The target was the effector binding domain of a bacterial transcription activator from Microbacteriaceae: MRQISYRRVEPVTVYAARIDAPGPGPDNVGPAIATVMPAFNEALIDAGRPLLEPGIFWYEPHDDSPELTVHVSFRAEDPPVPGDGYEVVTLPAVDTMAVLVHAGDMTGIGDSWGRLMEGVAADGYRIVGPCREVYLEAGDPEPGPDWVTELQAPVERG

The starting binder was a nanobody of 118 residues: QVQLVESGGGLVRPGGSLRLSCAASGSTSNIKIMGWYRQAPGKQRELVARIIDNGRTNYADSVKGRFTISRDNAKNAVYLQMNSLKPEDTAVYYCNAAPRWNPGLEYWGQGTQVTVSS

Predicted starting complex, target first:
């Protein structure tokens, strides 16, 4: 049973940090997140910024190499407050975002991404920009069965 | 789903050559990166070579000048030409692929054994 929905996503302003990973996959991306996330969390706390939901991760491929930029973020206050150790970034609106909900911990999230990618293609769409992981209900600090993550892919017909 | 199937492994003497092939099937239209990793007994899996959809390549230092990766985008296939093989090249070789817009997601083949021995 495939649970893909399509909707417009409005712009969102986040506090963010980034790090380059040498290539794809969890063996490269996992250590990159483990490096950037603690320093980012500490920078927000030291600046007096609340850690507001949702957390949003997104990935940007490098056109001419296997490298990618891994972005981690939390929703920013309105108005955002600049500070050291993080950036203020506005993620753009997306006219048609393909969305699949992954319930539970991060186990199987790759399979959920695979289902989204396959379903988008079967529905006659192509992915046209960076995908997002949006952590709607994170519960405890560790991933668990109560976590809810939206997997988001910007799409166009064709 | 993308399925990757390797072929071309085997037993070869030092100094010999082998050509590995990997074919991708399924939802293959968005594959940016294809490549080869290897894992020798008791060691961690390591990158051998990668090629992106525009033809640019990346090699491990230990194989530069001896191995050549190539790709047929129309067939969704990747190849590894292995020349001047050494006993330290003995490993299971795995095909790997990753999509353009979610490169945190990757696909793996089941592996093919390469043995370089007198």
């Amino acid at each position: 049973m495939r649970q893909i929905s399509y909707r417009r996503v409005e712009p969102v302003t986040v506090y963010a940090a980034r790090i380059d990973a040498p290539g794809p996959g969890p063996d490269n991306v996992g250590p990159a997140i483990a490096t950037v996330m603690p320093a980012f969390n500490e920078a927000l706390i030291d600046a007096g910024r609340p850690l507001l939901e949702p957390g949003i991760f997104w990935y940007e491929p490098h056109d001419d190499s296997p490298e990618l930029t891994v972005h981690v973020s939390f929703r920013a206050e309105d108005p955002p407050v600049p500070g050291d150790g993080y950036e203020v970034v506005t993620l753009p609106a997306v006219d048609t975002m393909a969305v699949l909900v992954h319930a539970g911990d991060m186990t199987g999230i790759g399979d959920s991404w695979g289902r989204l990618m396959e379903g988008v293609a079967a529905d006659g769409y192509r992915i046209v920009g960076p995908c997002r992981e949006v952590y709607l209900e994170a519960g405890d600090p560790e991933p668990g069965p109560d976590w809810v993550t939206e997997l988001q892919a910007p799409v166009e017909r064709g | 789903q993308v399925q990757l199937v390797e072929s071309g492994g085997g037993l070869v003497r030092p100094g010999g050559s082998l050509r590995l092939s990997c074919a991708a099937s399924g939802s293959t239209s968005n594959i940016k990166i294809m490549g080869w990793y290897r894992q020798a007994p008791g060691k961690q899996r390591e990158l051998v070579a990668r090629i992106i959809d525009n033809g640019r390549t990346n090699y491990a230092d230990s194989v530069k000048g001896r191995f050549t990766i190539s790709r047929d985008n129309a067939k969704n296939a990747v190849y590894l030409q292995m020349n001047s093989l050494k006993p330290e090249d003995t490993a299971v070789y795995y095909c790997n692929a990753a999509p353009r817009w979610n490169p945190g997601l990757e696909y793996w083949g089941q592996g093919t054994q390469v043995t370089v021995s007198s």

Residues are numbered sequentially along each chain, without an antibody numbering scheme. Every structure and binding outcome described here came from computation, not experiment.

The site combined an acidic target loop, H62 to P66, with a largely nonpolar surface formed by P22 to P26, Y59, L68, the helix bearing W113 and M117, and the stretch from I127 to C131. The binder's CDR1 and CDR2 met the acidic loop, while its CDR3 spread across the nonpolar surface. Each design was built on the best one so far, the template, and compared with it.

The swap I52S sent computed binding sharply down. In CDR2, I52 had rested against target D64, S65 and P66, and with serine there the complex could not be modelled reliably. Lost nonpolar packing may have mattered in this setting, but there was no trustworthy structure to confirm it.

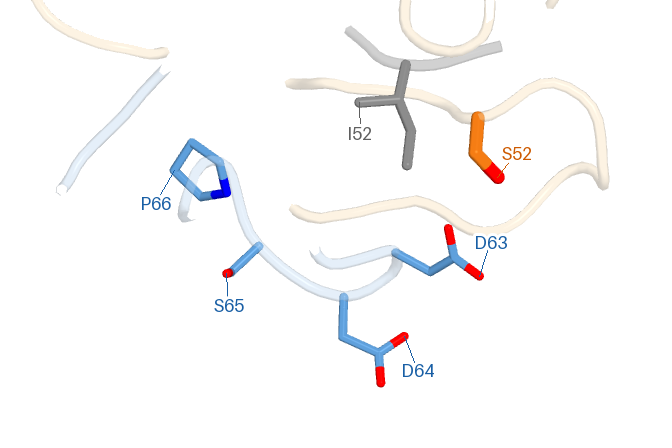
I52S beside target D63, D64, S65 and P66, with the old side chain in gray, the new one in orange and target residues in blue. Each close-up shows one of several predicted models, with close polar atoms joined by dashes; the description keeps to bonds found in a majority of the models.

L105R, in CDR3, was predicted to be harmless but brought no gain. Leucine had lain against G110, W113 and M117 of the target helix, whereas arginine formed a salt bridge with target D111. The binder shifted, making some contacts and breaking others. The charge pair may simply have offset the lost packing, and the template stayed as it was.

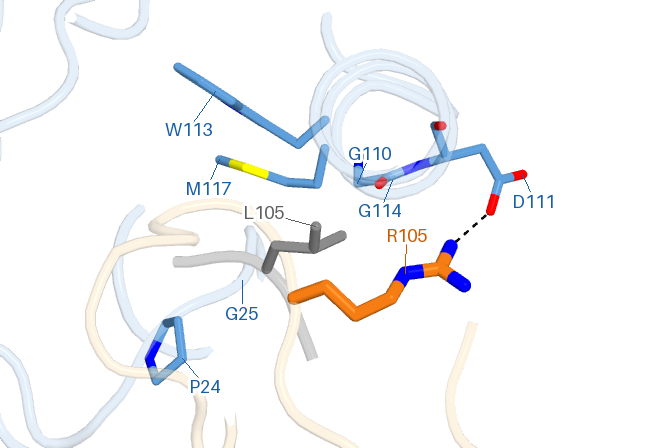
L105R with target G110, D111, W113, G114 and M117.

With K32Y, the nanobody was expected to be a weaker binder. This CDR1 lysine had leaned on target P61 and hydrogen-bonded to the backbone of H62 and D63. The tyrosine design gave no dependable pose, so the loss of a flexible, positive group beside the acidic loop was only a plausible cause.

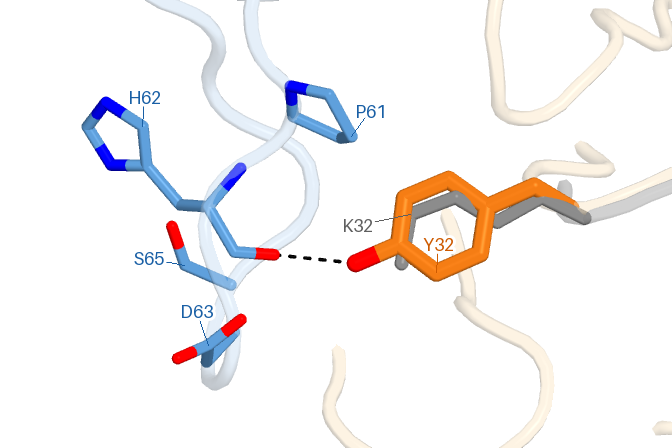
K32Y next to target P61, H62, D63 and S65.

S27T left computed binding essentially unchanged. The CDR1 serine had only grazed target E118, and threonine, larger by a methyl group, settled against it. Elsewhere, binder N102 lost touch with target C131. The swap was not kept.

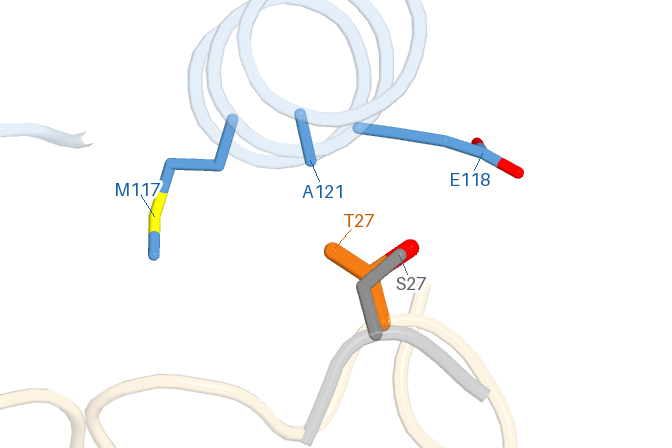
S27T near target M117, E118 and A121.

Computed binding went up with G104I. This CDR3 glycine had sat near target G25, P26, V29 and L68 with no side chain to offer them. Isoleucine reached V29, probably filling a nonpolar gap. Although the backbone hydrogen bonds from binder R50 to target P22 and from binder W101 to target C131 were lost, this design became the template.

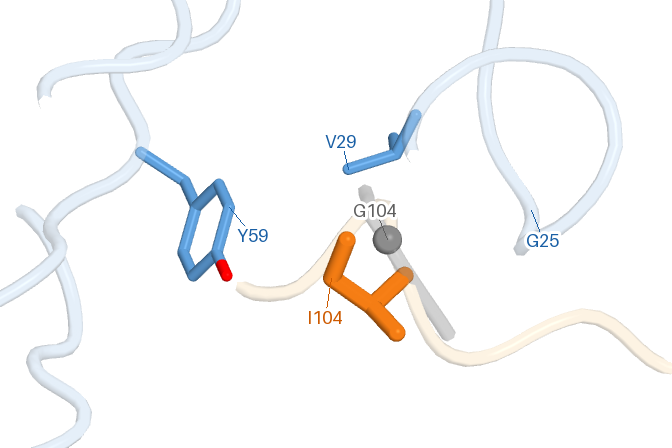
G104I among target G25, V29 and Y59.

P99T+L105F was predicted to be helpful. Threonine loosened the contact that binder P99 had made with target M117. Binder L105 by then touched only target G114, while phenylalanine covered G110, W113 and G114. Glycines leave a flat patch on a helix, which may suit an aromatic ring. The bond between binder W101 and target C131 also returned. Neither swap was tested alone, so the credit could not be divided, and both were carried forward.

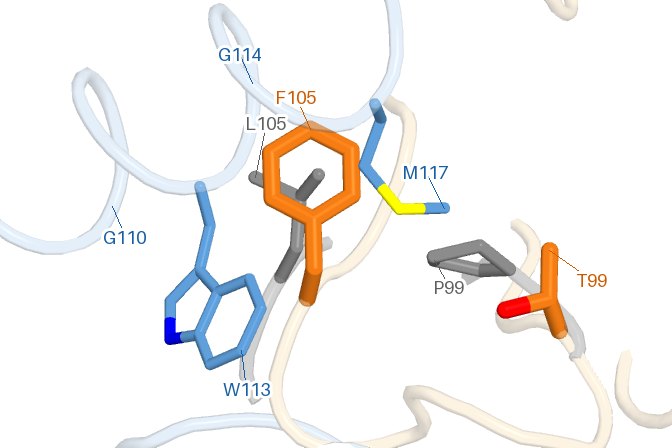
P99T+L105F with target G110, W113, G114 and M117.

N58D, in CDR2, gave what was expected to be a stronger binder. Both asparagine and aspartate merely brushed target P66. Nearby, binder R56 gained contact with target S65, while binder N54 lost its hydrogen bond to target D64. These contacts did not explain the improvement, but D58 joined the template.

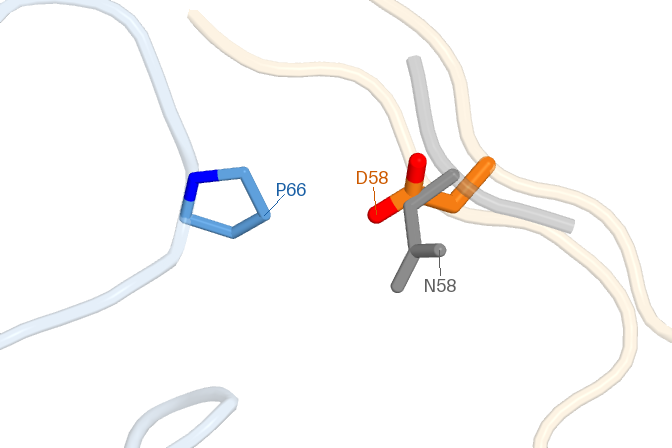
N58D near target P66.

K32N lowered computed binding. In this template, lysine hydrogen-bonded to the backbone of target H62, D63 and S65, whereas the shorter asparagine only skimmed P61. New contacts from binder N54 and R56 did not make up the difference. Together with the tyrosine result, this suggested that the position needed lysine's combination of reach and charge.

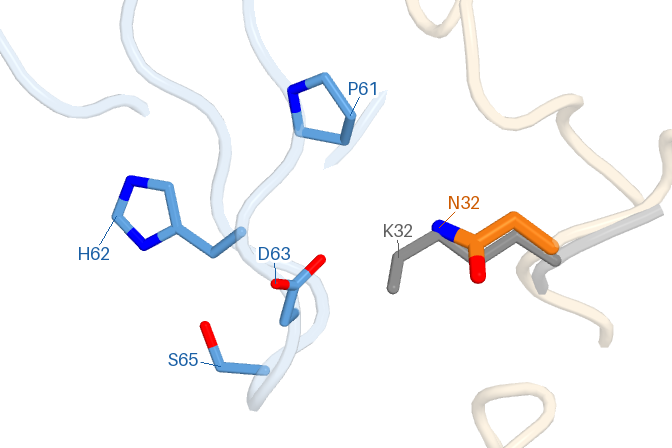
K32N beside target P61, H62, D63 and S65.

The pair I52L+N102S was predicted to be harmful. Leucine kept the contacts with target S65 and P66 but lost D64. In CDR3, serine still met target M117 but no longer reached W113 as asparagine had. Binder K32 also lost its bond to the target's D63 backbone. Either swap could have been responsible, and both were dropped.

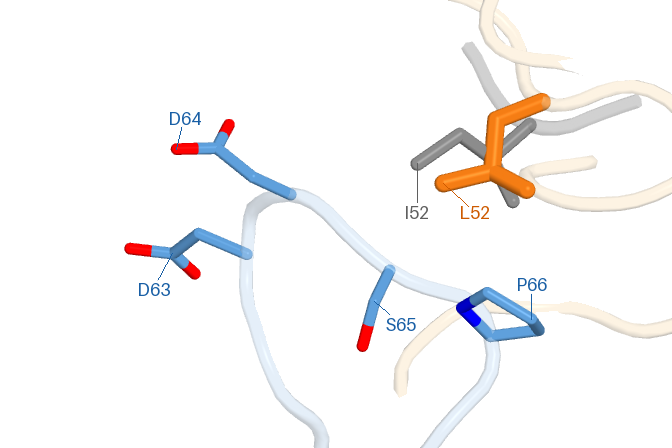
I52L with target D63, D64, S65 and P66.

For I52S+R56G, computed binding went up. Serine touched only target S65, and glycine gave up the arginine's packing on S65 and its hydrogen bond to the D64 backbone. In exchange, binder N54 settled on target D63 and bonded to its backbone, and binder R50 reached target G23. The salt bridge from binder R100 to target D63 disappeared.

I52S alone had been predicted to be very harmful in the starting nanobody, so its effect evidently depended on context. Trimming both side chains may have let CDR2 sit differently against the acidic loop, although the intervening swaps could also have mattered. The pair entered the template.

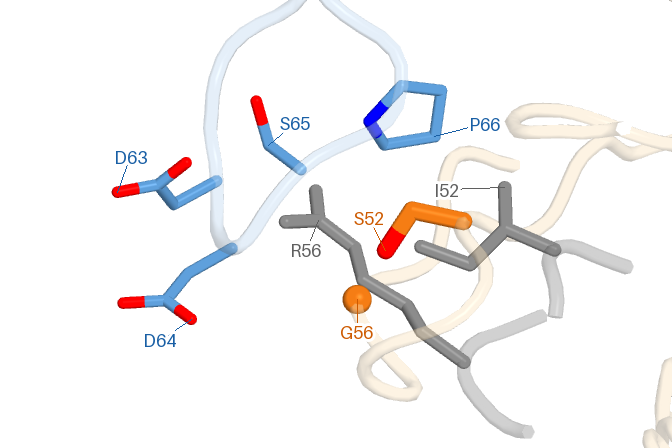
I52S+R56G facing target D63, D64, S65 and P66.

S52A+R100K yielded a design expected to bind more weakly. Alanine added target P66 to serine's contact with S65, and lysine rested on target P61, which arginine had hardly reached. Farther along CDR3, however, P103 came away from target P61 and I104 from target G25. Gains at the swapped positions thus came with losses elsewhere, and the template was retained.

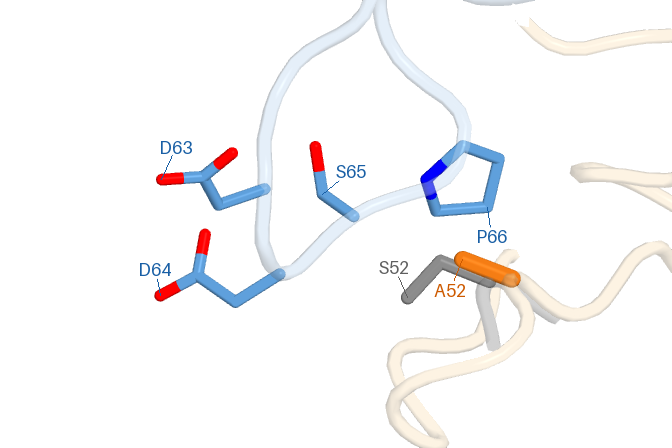
S52A alongside target D63, D64, S65 and P66.

Computed binding fell steeply with S52D+W101I. Binder S52 had touched target S65, while W101 had lain along target I127 to P130 and made a backbone hydrogen bond with C131. No credible pose emerged for the new design. Aspartate might have been repelled by the acidic loop, and isoleucine might have been too small to replace the broad indole ring, but the two effects could not be separated.

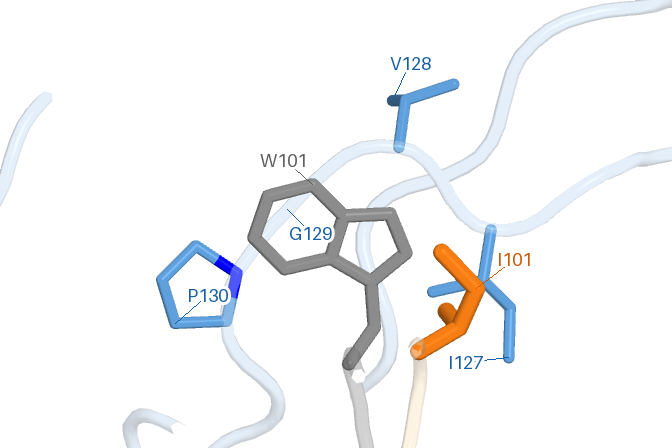
W101I against target I127, V128, G129 and P130.

On its own, R100K was predicted to be harmful. Both side chains made only glancing contact with target P61, yet binder P103 again lost its packing on that residue. Arginine may therefore have helped to hold the shape of CDR3. This swap could also have accounted for the decline with S52A+R100K, leaving the effect of alanine unresolved.

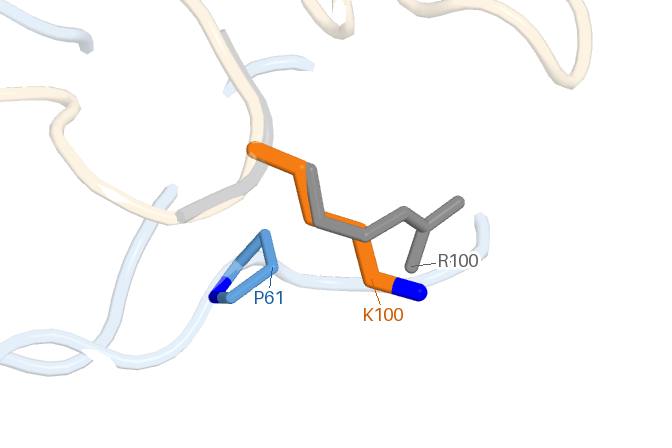
R100K near target P61.

R50K, in CDR2, was expected to make a much weaker binder. Lysine preserved the hydrogen bond to the target's P22 backbone and the contact with P66, but lost G23. Binder P103 traded target P61 for P24, and binder I104 left target G25. Arginine's flat guanidinium group may have supported packing that charge alone could not, though these modest changes did not fully explain so large a drop.

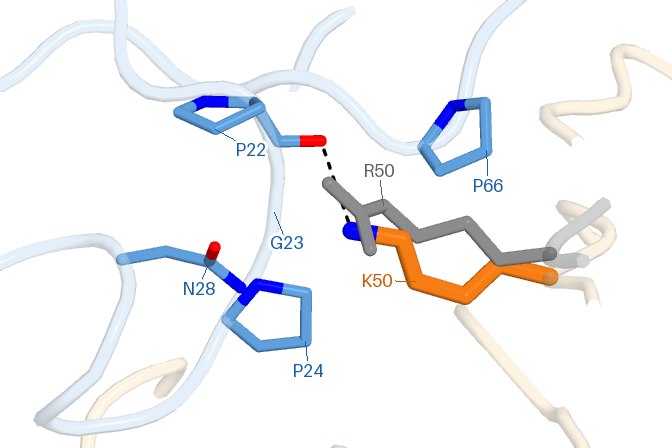
R50K among target P22, G23, P24, N28 and P66.

S52N+I104L made no appreciable difference to computed binding. Asparagine added hydrogen bonds to the backbone of target H62, D63 and S65, while binder K32 and N54 each lost a contact with D63. Leucine kept isoleucine's contacts with target G25, P26, V29 and Y59 but missed W113. Gains and losses may have cancelled, and neither swap was adopted.

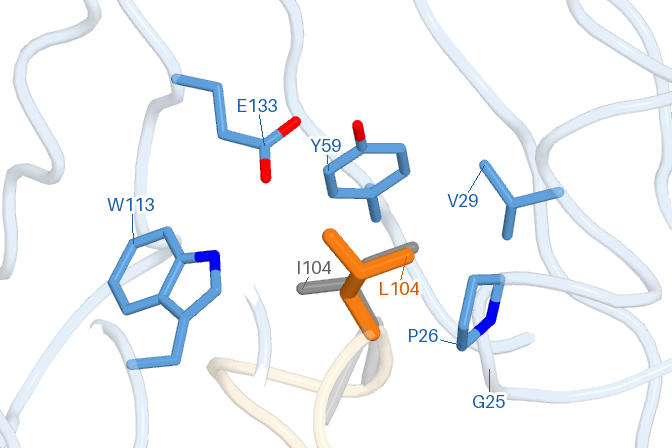
I104L with target G25, P26, V29, Y59, W113 and E133.

I104V was predicted to be harmless, without improving on the template. Valine gave up target G25 and P26 but still met V29, Y59 and W113. All three branched nonpolar side chains tried here reached V29, which suggested that occupying this space mattered more than the exact shape.

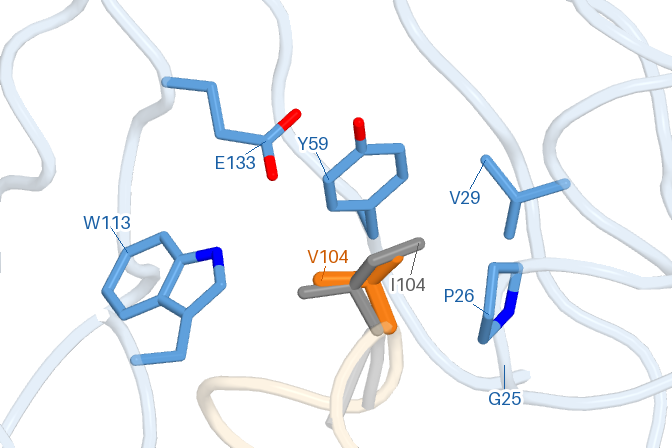
I104V with target G25, P26, V29, Y59, W113 and E133.

The best design overall carried I52S+R56G+N58D+P99T+G104I+L105F. It had a confidently modelled interface and was expected to be a far stronger binder than the starting nanobody: QVQLVESGGGLVRPGGSLRLSCAASGSTSNIKIMGWYRQAPGKQRELVARISDNGGTDYADSVKGRFTISRDNAKNAVYLQMNSLKPEDTAVYYCNAATRWNPIFEYWGQGTQVTVSS

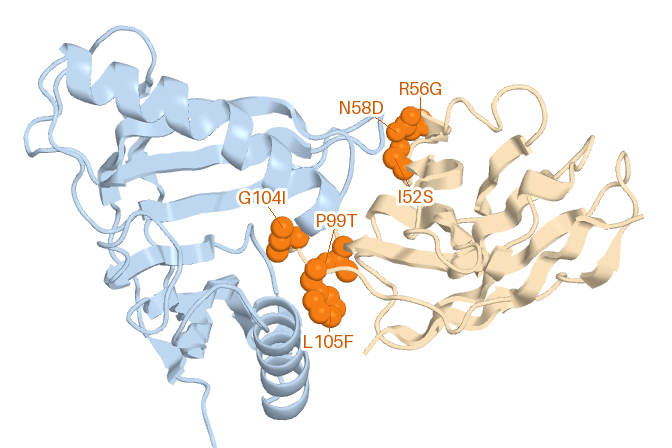
The whole final complex, with the target in pale blue, the binder in pale orange and side chains that differ from the start as orange spheres.

For this target, the predictions favored a CDR3 that covered the nonpolar surface. Binder W101 lay along target I127 to P130, N102 met W113 and M117, and P103 bonded to the G25 backbone. Binder position 104 called for a branched nonpolar side chain against target V29. Phenylalanine at binder position 105 fitted the target helix, although it was introduced only together with T99.

Around the acidic loop and target P22, the predictions favored binder K32 and R50 as hydrogen-bond donors to the backbone, with the small S52 and G56 taken as a pair. They also preferred binder D58 and R100, despite little direct contact. The swaps to avoid were tyrosine or asparagine at 32, lysine for either R50 or R100, serine at 52 alone in the starting sequence, and the pairs I52L+N102S and S52D+W101I. Neither a conserved charge nor an added salt bridge or hydrogen bond was enough to ensure better computed binding.